Side-chain changes in a nanobody directed at HisH

A protein surface that mixes charged, polar and oily groups poses a chemical problem: a binder must cover the nonpolar parts while leaving each polar group a partner or access to water. The site studied here, on the bacterial imidazole glycerol phosphate synthase subunit HisH, was such a surface, largely helical, with acidic residues and glutamines beside leucines and phenylalanines.

Target sequence: MNSVSPPIGILRYNAGNIGSVQRALARLDIPVQVIETPDQLQDVSGLIFPGAGAANAAMRDLRERGLIESIRSFQKPFLGLCLGMQLLFDFSEEGTTECLGILKGKVKSLPENVIRPHMGWNRLSTGGYAYFVHSYICEPDDPGVITQTVQYGSPICAGVRQKNFFGVQWHPEKSAEAGDQFLLSFAQLCK

Starting nanobody: QVQLVESGGGLVQPGGSLRLSCVASGFTVSNYVMNWFRQAPGKEREFVAGVAWFGDITYYADSVKGRFTVSRDDAKNTVYLQMNSLKPEDTGVYYCKRPKSSRTPPLWGQGTQVTVSS

Co-folded model of the target and the binder:
Amino acid sequence: MNSVSPPIGILRYNAGNIGSVQRALARLDIPVQVIETPDQLQDVSGLIFPGAGAANAAMRDLRERGLIESIRSFQKPFLGLCLGMQLLFDFSEEGTTECLGILKGKVKSLPENVIRPHMGWNRLSTGGYAYFVHSYICEPDDPGVITQTVQYGSPICAGVRQKNFFGVQWHPEKSAEAGDQFLLSFAQLCK
Amino acid sequence: QVQLVESGGGLVQPGGSLRLSCVASGFTVSNYVMNWFRQAPGKEREFVAGVAWFGDITYYADSVKGRFTVSRDDAKNTVYLQMNSLKPEDTGVYYCKRPKSSRTPPLWGQGTQVTVSS
Repeated sequence: MNSVSPPIGILRYNAGNIGSVQRALARLDIPVQVIETPDQLQDVSGLIFPGAGAANAAMRDLRERGLIESIRSFQKPFLGLCLGMQLLFDFSEEGTTECLGILKGKVKSLPENVIRPHMGWNRLSTGGYAYFVHSYICEPDDPGVITQTVQYGSPICAGVRQKNFFGVQWHPEKSAEAGDQFLLSFAQLCK
Repeated sequence: QVQLVESGGGLVQPGGSLRLSCVASGFTVSNYVMNWFRQAPGKEREFVAGVAWFGDITYYADSVKGRFTVSRDDAKNTVYLQMNSLKPEDTGVYYCKRPKSSRTPPLWGQGTQVTVSS
């Protein structure tokens, strides 16, 4: 009579970069399932896309797995991490890549007047410190989707939300207590 | 030193309202997910409502959606549960909880009794 809630899916397109996210969720007792195909999406309560590597390689792999339209039409909570946030937008300068086009805007290289990559701990506009490692930044067309910023030469978009799609530029799996609290909040939303 | 203290419970007629408070000491509530649970006699604790670490994101059990509202007052380091349209099945001890994280153990308050009866 009491049913177990479906697990949160973790999208895999590059096996090396999901292990840290899996371990972080396991430490929080959050059930997860690795997702590689569209068929698996109907069995999850929400979806995390822990992106790493180059935008063009990631989009090519999503296309080869048949995941693009399934992600675009996904109605449950979706969370993109780092590259996974960037791929929510229309276009990325990284590899001259057309992305998912879920959020209007583009992804550009960090300005030349700061060190690339932005690497290390930095303070979120919402409070707390998070771990960053990235060379590209999201520029949403609609600033109303921005949920967090971080100062790095200038204010940079560090988090977004539109409907069921969330994204953060930082790494919750590497951000200690702030990361734990963010992942717990996302998991509660998936219930 | 680190603790949660609930208050605001009591006896109320069906259809009535109560507002529960959960005052935190030793940590800042706005940095944490904060949940309300309840326990009826002879039953297990069940989730009621929660508020996210940041922003205005709240979540509710189906049995209380539309009737209960969770909120947070950062200046008072307090989490609230506004309970409207109370029913006899809402009777129980209401607990405030800070869920466990990888570095932080779960923290429960002592609970406050809510009784809904004629």

All structures and binding outcomes were predictions, with no affinity measurements behind them. Residues are numbered sequentially along each chain, without an antibody numbering scheme. Each mutant was made from the best design so far, called the template, and compared with it.

1. Y59L, in CDR2, was predicted to bind worse than the starting template. The tyrosine had rested against target Q188 and L189, whereas the shorter leucine reached only Q188. Binder K100 also lost its hydrogen bond to the backbone of target R27.

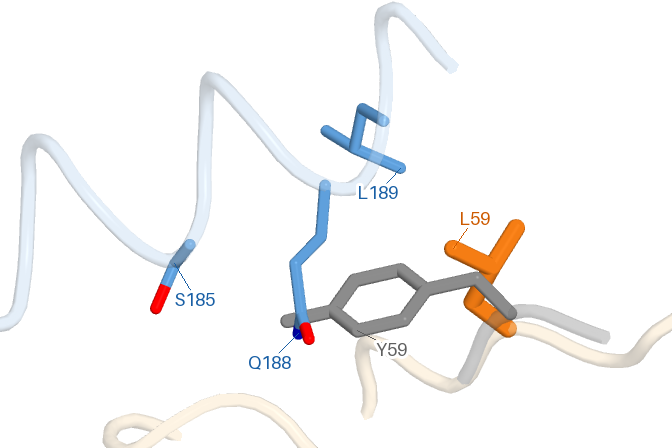
Y59L beside target S185, Q188 and L189, with the old side chain gray, the new one orange and target residues blue. Here and below, any dashes link polar atoms that lie close in one sampled model; some don't hold up in repeat predictions, and the text doesn't count them.

2. V33G/R103K, in CDR1 and CDR3, scored far below the template. V33 had contacted target L184 and S185 and made a backbone hydrogen bond to Q181, while R103 had only grazed the target. The mutant could not be placed reliably, so lost valine packing was only a possible cause.

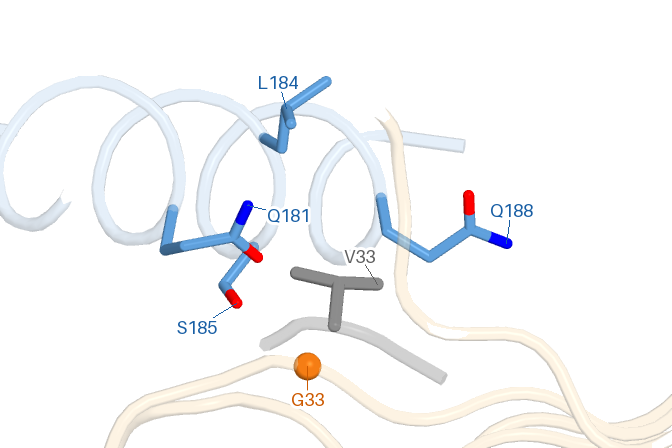
V33G with target Q181, L184, S185 and Q188.

3. Y32F, in CDR1, scored level with the template and was not kept. Both rings lay against target E177 and Q181, suggesting that the hydroxyl added little. Elsewhere, binder W53 gained contact with target W170, and binder K100 lost its bond to the target R27 backbone.

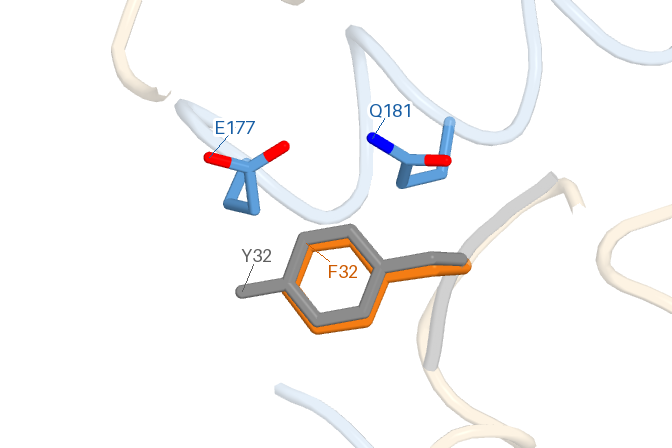
Y32F with target E177 and Q181.

4. Y32H was strongly disfavored by the calculation. Histidine kept the contact with target Q181 and replaced packing against E177 with a hydrogen bond. That bond may not have repaid the cost of drawing a smaller, more polar ring out of water.

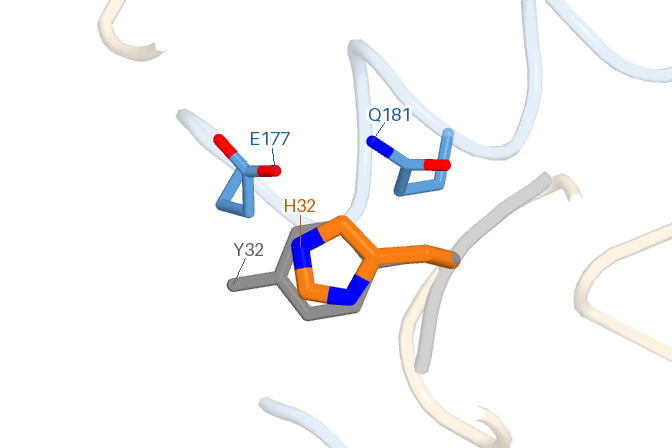
Y32H beside target E177 and Q181.

5. R103Y was predicted to bind better and became the template. Arginine had only brushed target A176, E177 and D180, forming no salt bridge despite the nearby acids. Tyrosine settled against these residues, and binder S102 gained a hydrogen bond to target R27. Either the new contacts or the removal of arginine could have helped.

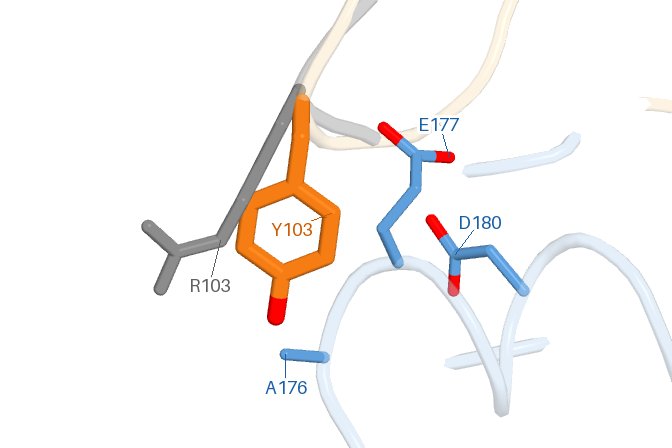
R103Y with target A176, E177 and D180.

6. Y32L/Y59E scored below the template. Leucine kept target Q181 but lost E177, and position 59 exchanged target Q188 for K191. Binder A52 and I57 gained contact with target S185 and L189, respectively, while binder K100 lost its bond to the target R27 backbone. Removing either aromatic ring could have caused the decline.

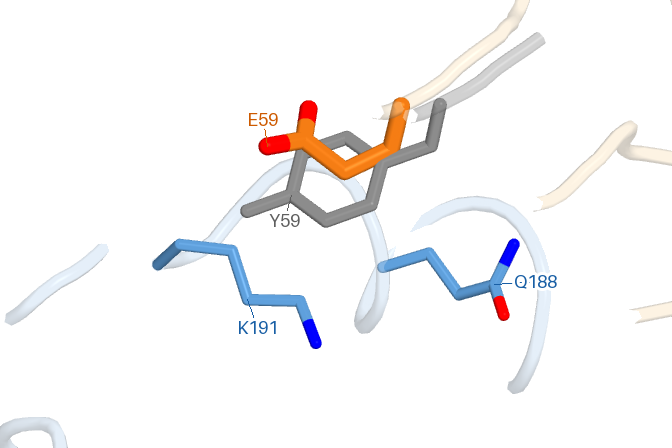
Y59E near target Q188 and K191.

7. A52G/W53V, in CDR2, was favored by the calculation, and both changes were carried forward. Position 52 still only skimmed target S185. Valine retained the packing against target Q181 and the backbone hydrogen bond to S185, but gave up tryptophan's contacts with A178 and F182. Binder F54 newly reached target F166, so a less bulky loop may have seated better.

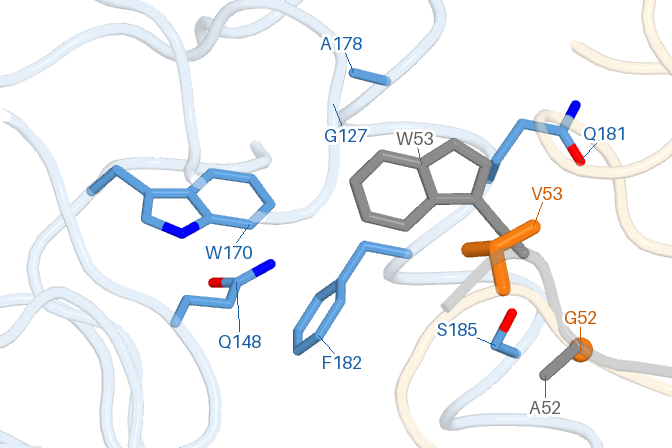
A52G/W53V among target residues including W170, A178, Q181, F182 and S185.

8. S102Y, in CDR3, was predicted to bind much worse. Tyrosine preserved the packing against target R27 and the backbone hydrogen bond to D180, but serine's side-chain bonds to both disappeared. A small hydroxyl-bearing residue apparently suited this charged spot better than a bulky ring.

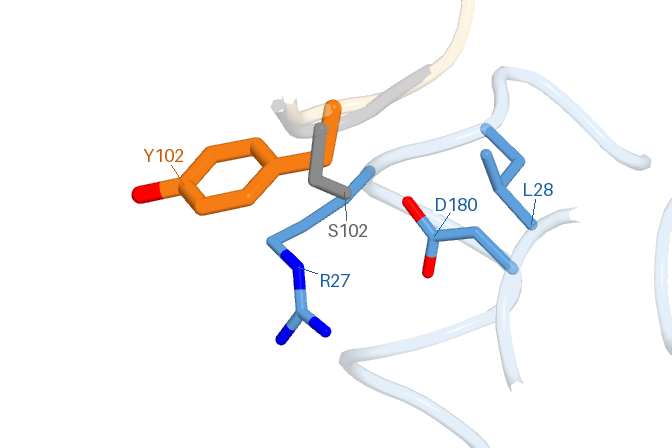
S102Y with target R27, L28 and D180.

9. V33L scored above the template and replaced it. Leucine kept the backbone hydrogen bond to target Q181 and the contact with L184, and touched Q188 instead of S185. Its longer nonpolar reach seemed to outweigh the loss of hydrogen bonds from binder K100 and S102 to target R27.

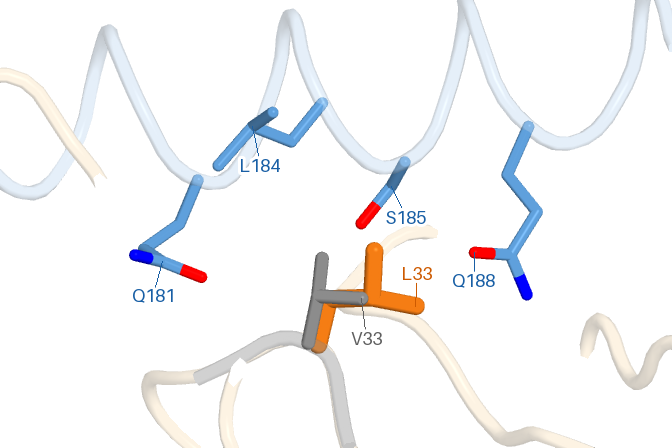
V33L beside target Q181, L184, S185 and Q188.

10. Y32F, made on this newer template, left the prediction essentially unchanged. Phenylalanine covered target E177 and Q181 as tyrosine did, again implying that the ring mattered more than its hydroxyl. The template kept Y32.

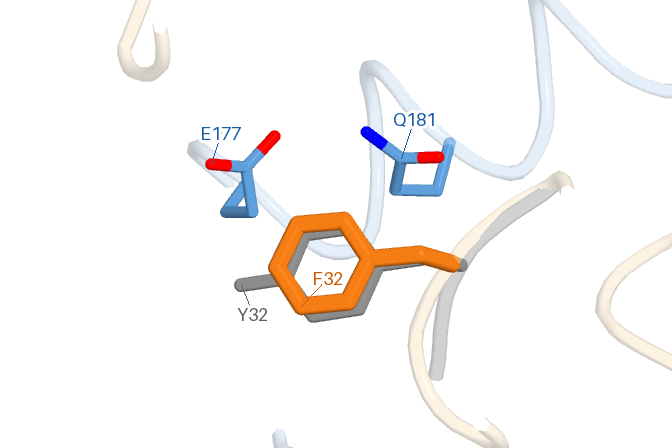
Y32F next to target E177 and Q181.

11. F54L/K100R, in CDR2 and CDR3, was predicted to bind better and became the template. Leucine retained target F166 and F182 and added S185 and F186, perhaps because a branched chain fitted this aromatic patch better than a flat ring. Arginine kept the salt bridge to target D29 and restored the hydrogen bond to the R27 backbone. Neither change was tested alone, so the credit could not be divided.

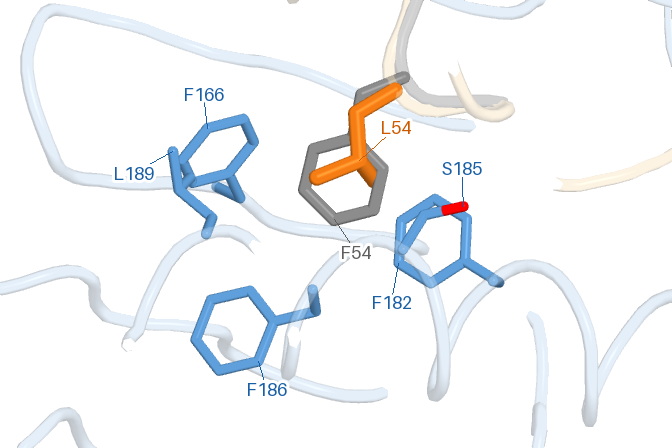
F54L with target F166, F182, S185, F186 and L189.

12. L33K/R100M was heavily disfavored, and the calculation found no dependable binding arrangement. In the template, L33 lay against target L184 and Q188, and R100 paired with target D29. Placing a charge beside a target leucine and removing a salt bridge were both plausible costs.

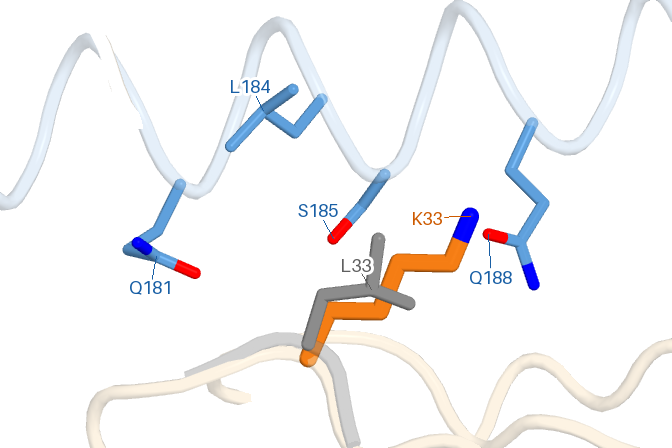
L33K, overlaid on the template's pose, with target Q181, L184, S185 and Q188.

13. Y32N/L54H scored far below the template. Asparagine lost target E177, and binder I57 lost target L189. Histidine kept leucine's neighbors and even added hydrogen bonds to the backbone of target F182 and F186. The missing ring at 32, a polar group among the target's phenylalanines, or both may have outweighed those bonds.

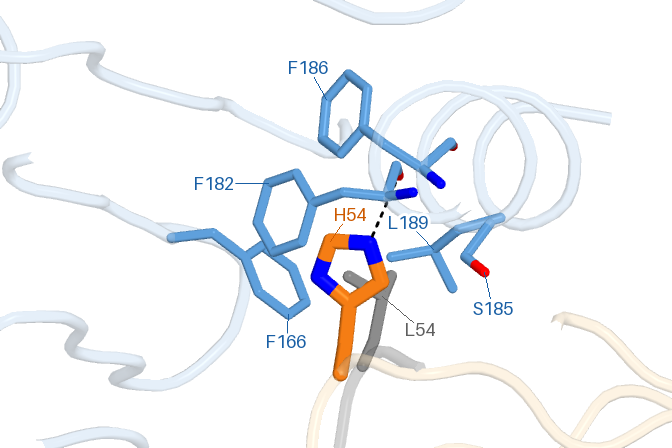
L54H among target F166, F182, S185, F186 and L189.

14. Y32H/G52R was predicted to bind much worse. Histidine again traded packing for a hydrogen bond to target E177. Arginine, unlike glycine, pressed against target S185 and Q188 and bonded to the Q188 backbone. Meanwhile, binder V53, I57 and Y59 lost interactions with target F182, L189 and the S185 backbone, respectively. Since Y32H alone had been strongly disfavored, arginine's share was unclear.

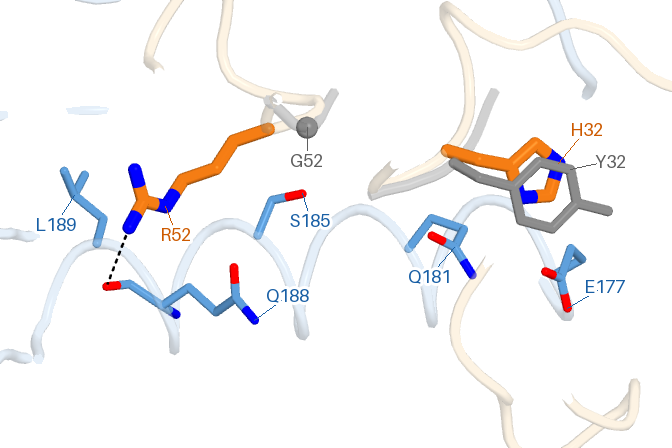
Y32H/G52R with target E177, Q181, S185, Q188 and L189.

15. Y103V scored about the same as the template and was not adopted. Tyrosine's packing against target A176, E177 and D180 dwindled to glancing contact with the acids. That packing therefore seemed dispensable in this template.

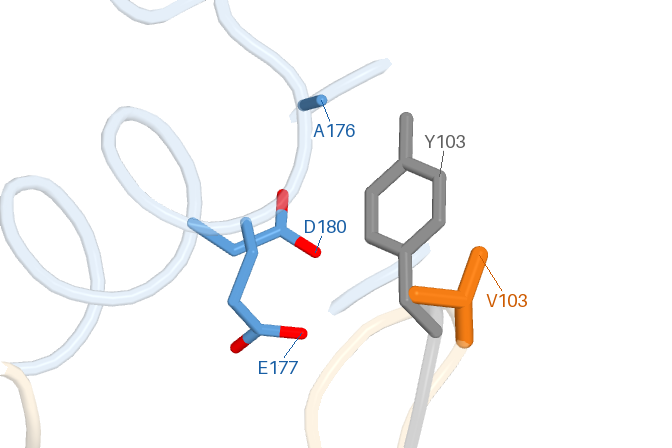
Y103V near target A176, E177 and D180.

16. Y103D was neither favored nor disfavored, so Y103 stayed. Aspartate lost the ring's contacts and scarcely reached target D180, which may have limited charge repulsion. Together with the valine result, this suggested that R103Y had helped mainly by removing arginine.

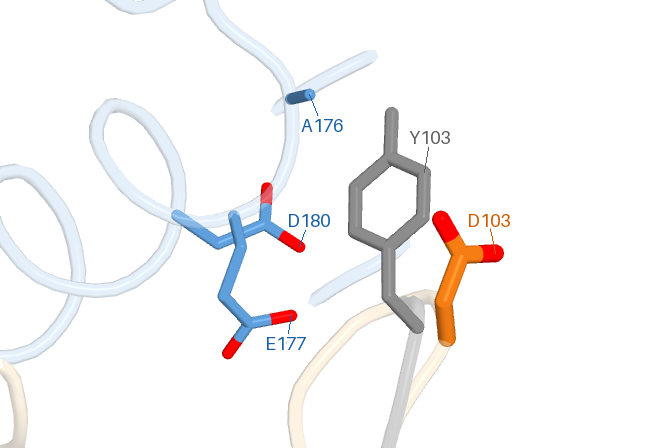
Y103D beside target A176, E177 and D180.

17. L33A was predicted to bind worse. The backbone hydrogen bond to target Q181 survived, but alanine's methyl group reached neither L184 nor Q188. Like the comparison with valine, this pointed to the value of a longer nonpolar side chain here.

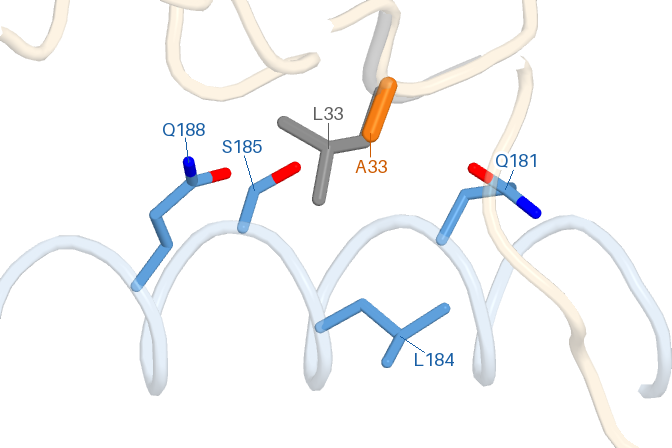
L33A with target Q181, L184, S185 and Q188.

18. G52A/Y103K scored far below the template. Alanine, like glycine, hardly met target S185, while lysine gave up tyrosine's packing and only grazed target D180. These contacts did not explain so large a drop. A positive charge at 103 or lost backbone freedom at 52 may have contributed.

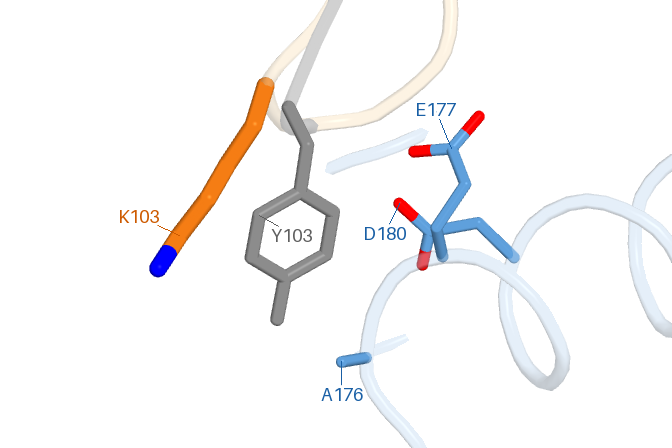
Y103K next to target A176, E177 and D180.

The best design overall was mutant 11, which carried V33L/A52G/W53V/F54L/K100R/R103Y. It was predicted to bind far better than the starting nanobody, and its interface was modelled with confidence.

Final sequence: QVQLVESGGGLVQPGGSLRLSCVASGFTVSNYLMNWFRQAPGKEREFVAGVGVLGDITYYADSVKGRFTVSRDDAKNTVYLQMNSLKPEDTGVYYCKRPRSSYTPPLWGQGTQVTVSS

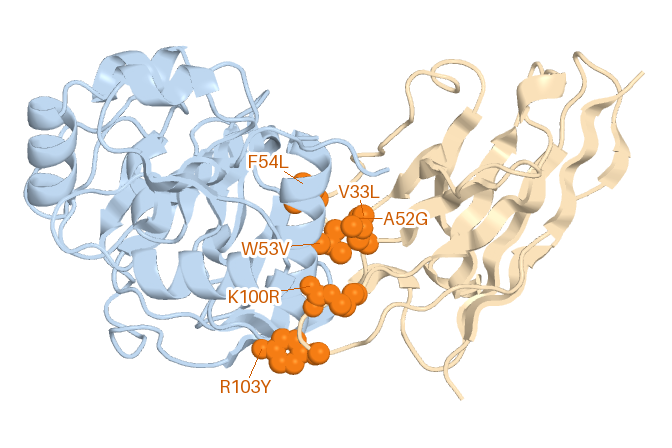
The whole final complex, with the target pale blue, the binder pale orange and side chains that differ from the start as orange spheres.

Against this target, the predictions favored well-fitted nonpolar side chains in CDR1 and CDR2. In CDR1, that meant tyrosine or phenylalanine at 32 over target E177 and Q181, and leucine at 33 against target L184 and Q188. In CDR2, it meant the compact G52/V53 pair and L54 among target F166, F182 and F186, although these arrived in paired changes. Binder I57 and Y59 covered target L189, and binder N35 hydrogen-bonded to target Q188.

In CDR3, the favored design supplied polar partners: R100 for target D29 and the R27 backbone, and small serines at 101 and 102 for target E177 and D180. Position 103 accepted tyrosine, valine or aspartate, whereas arginine scored lower and lysine appeared only in disfavored pairs. The predictions argued against histidine at 32, shrinking 33, removing the ring at 59 and placing a bulky ring at 102. Added hydrogen bonds did not by themselves make a design score higher, particularly when existing packing was lost.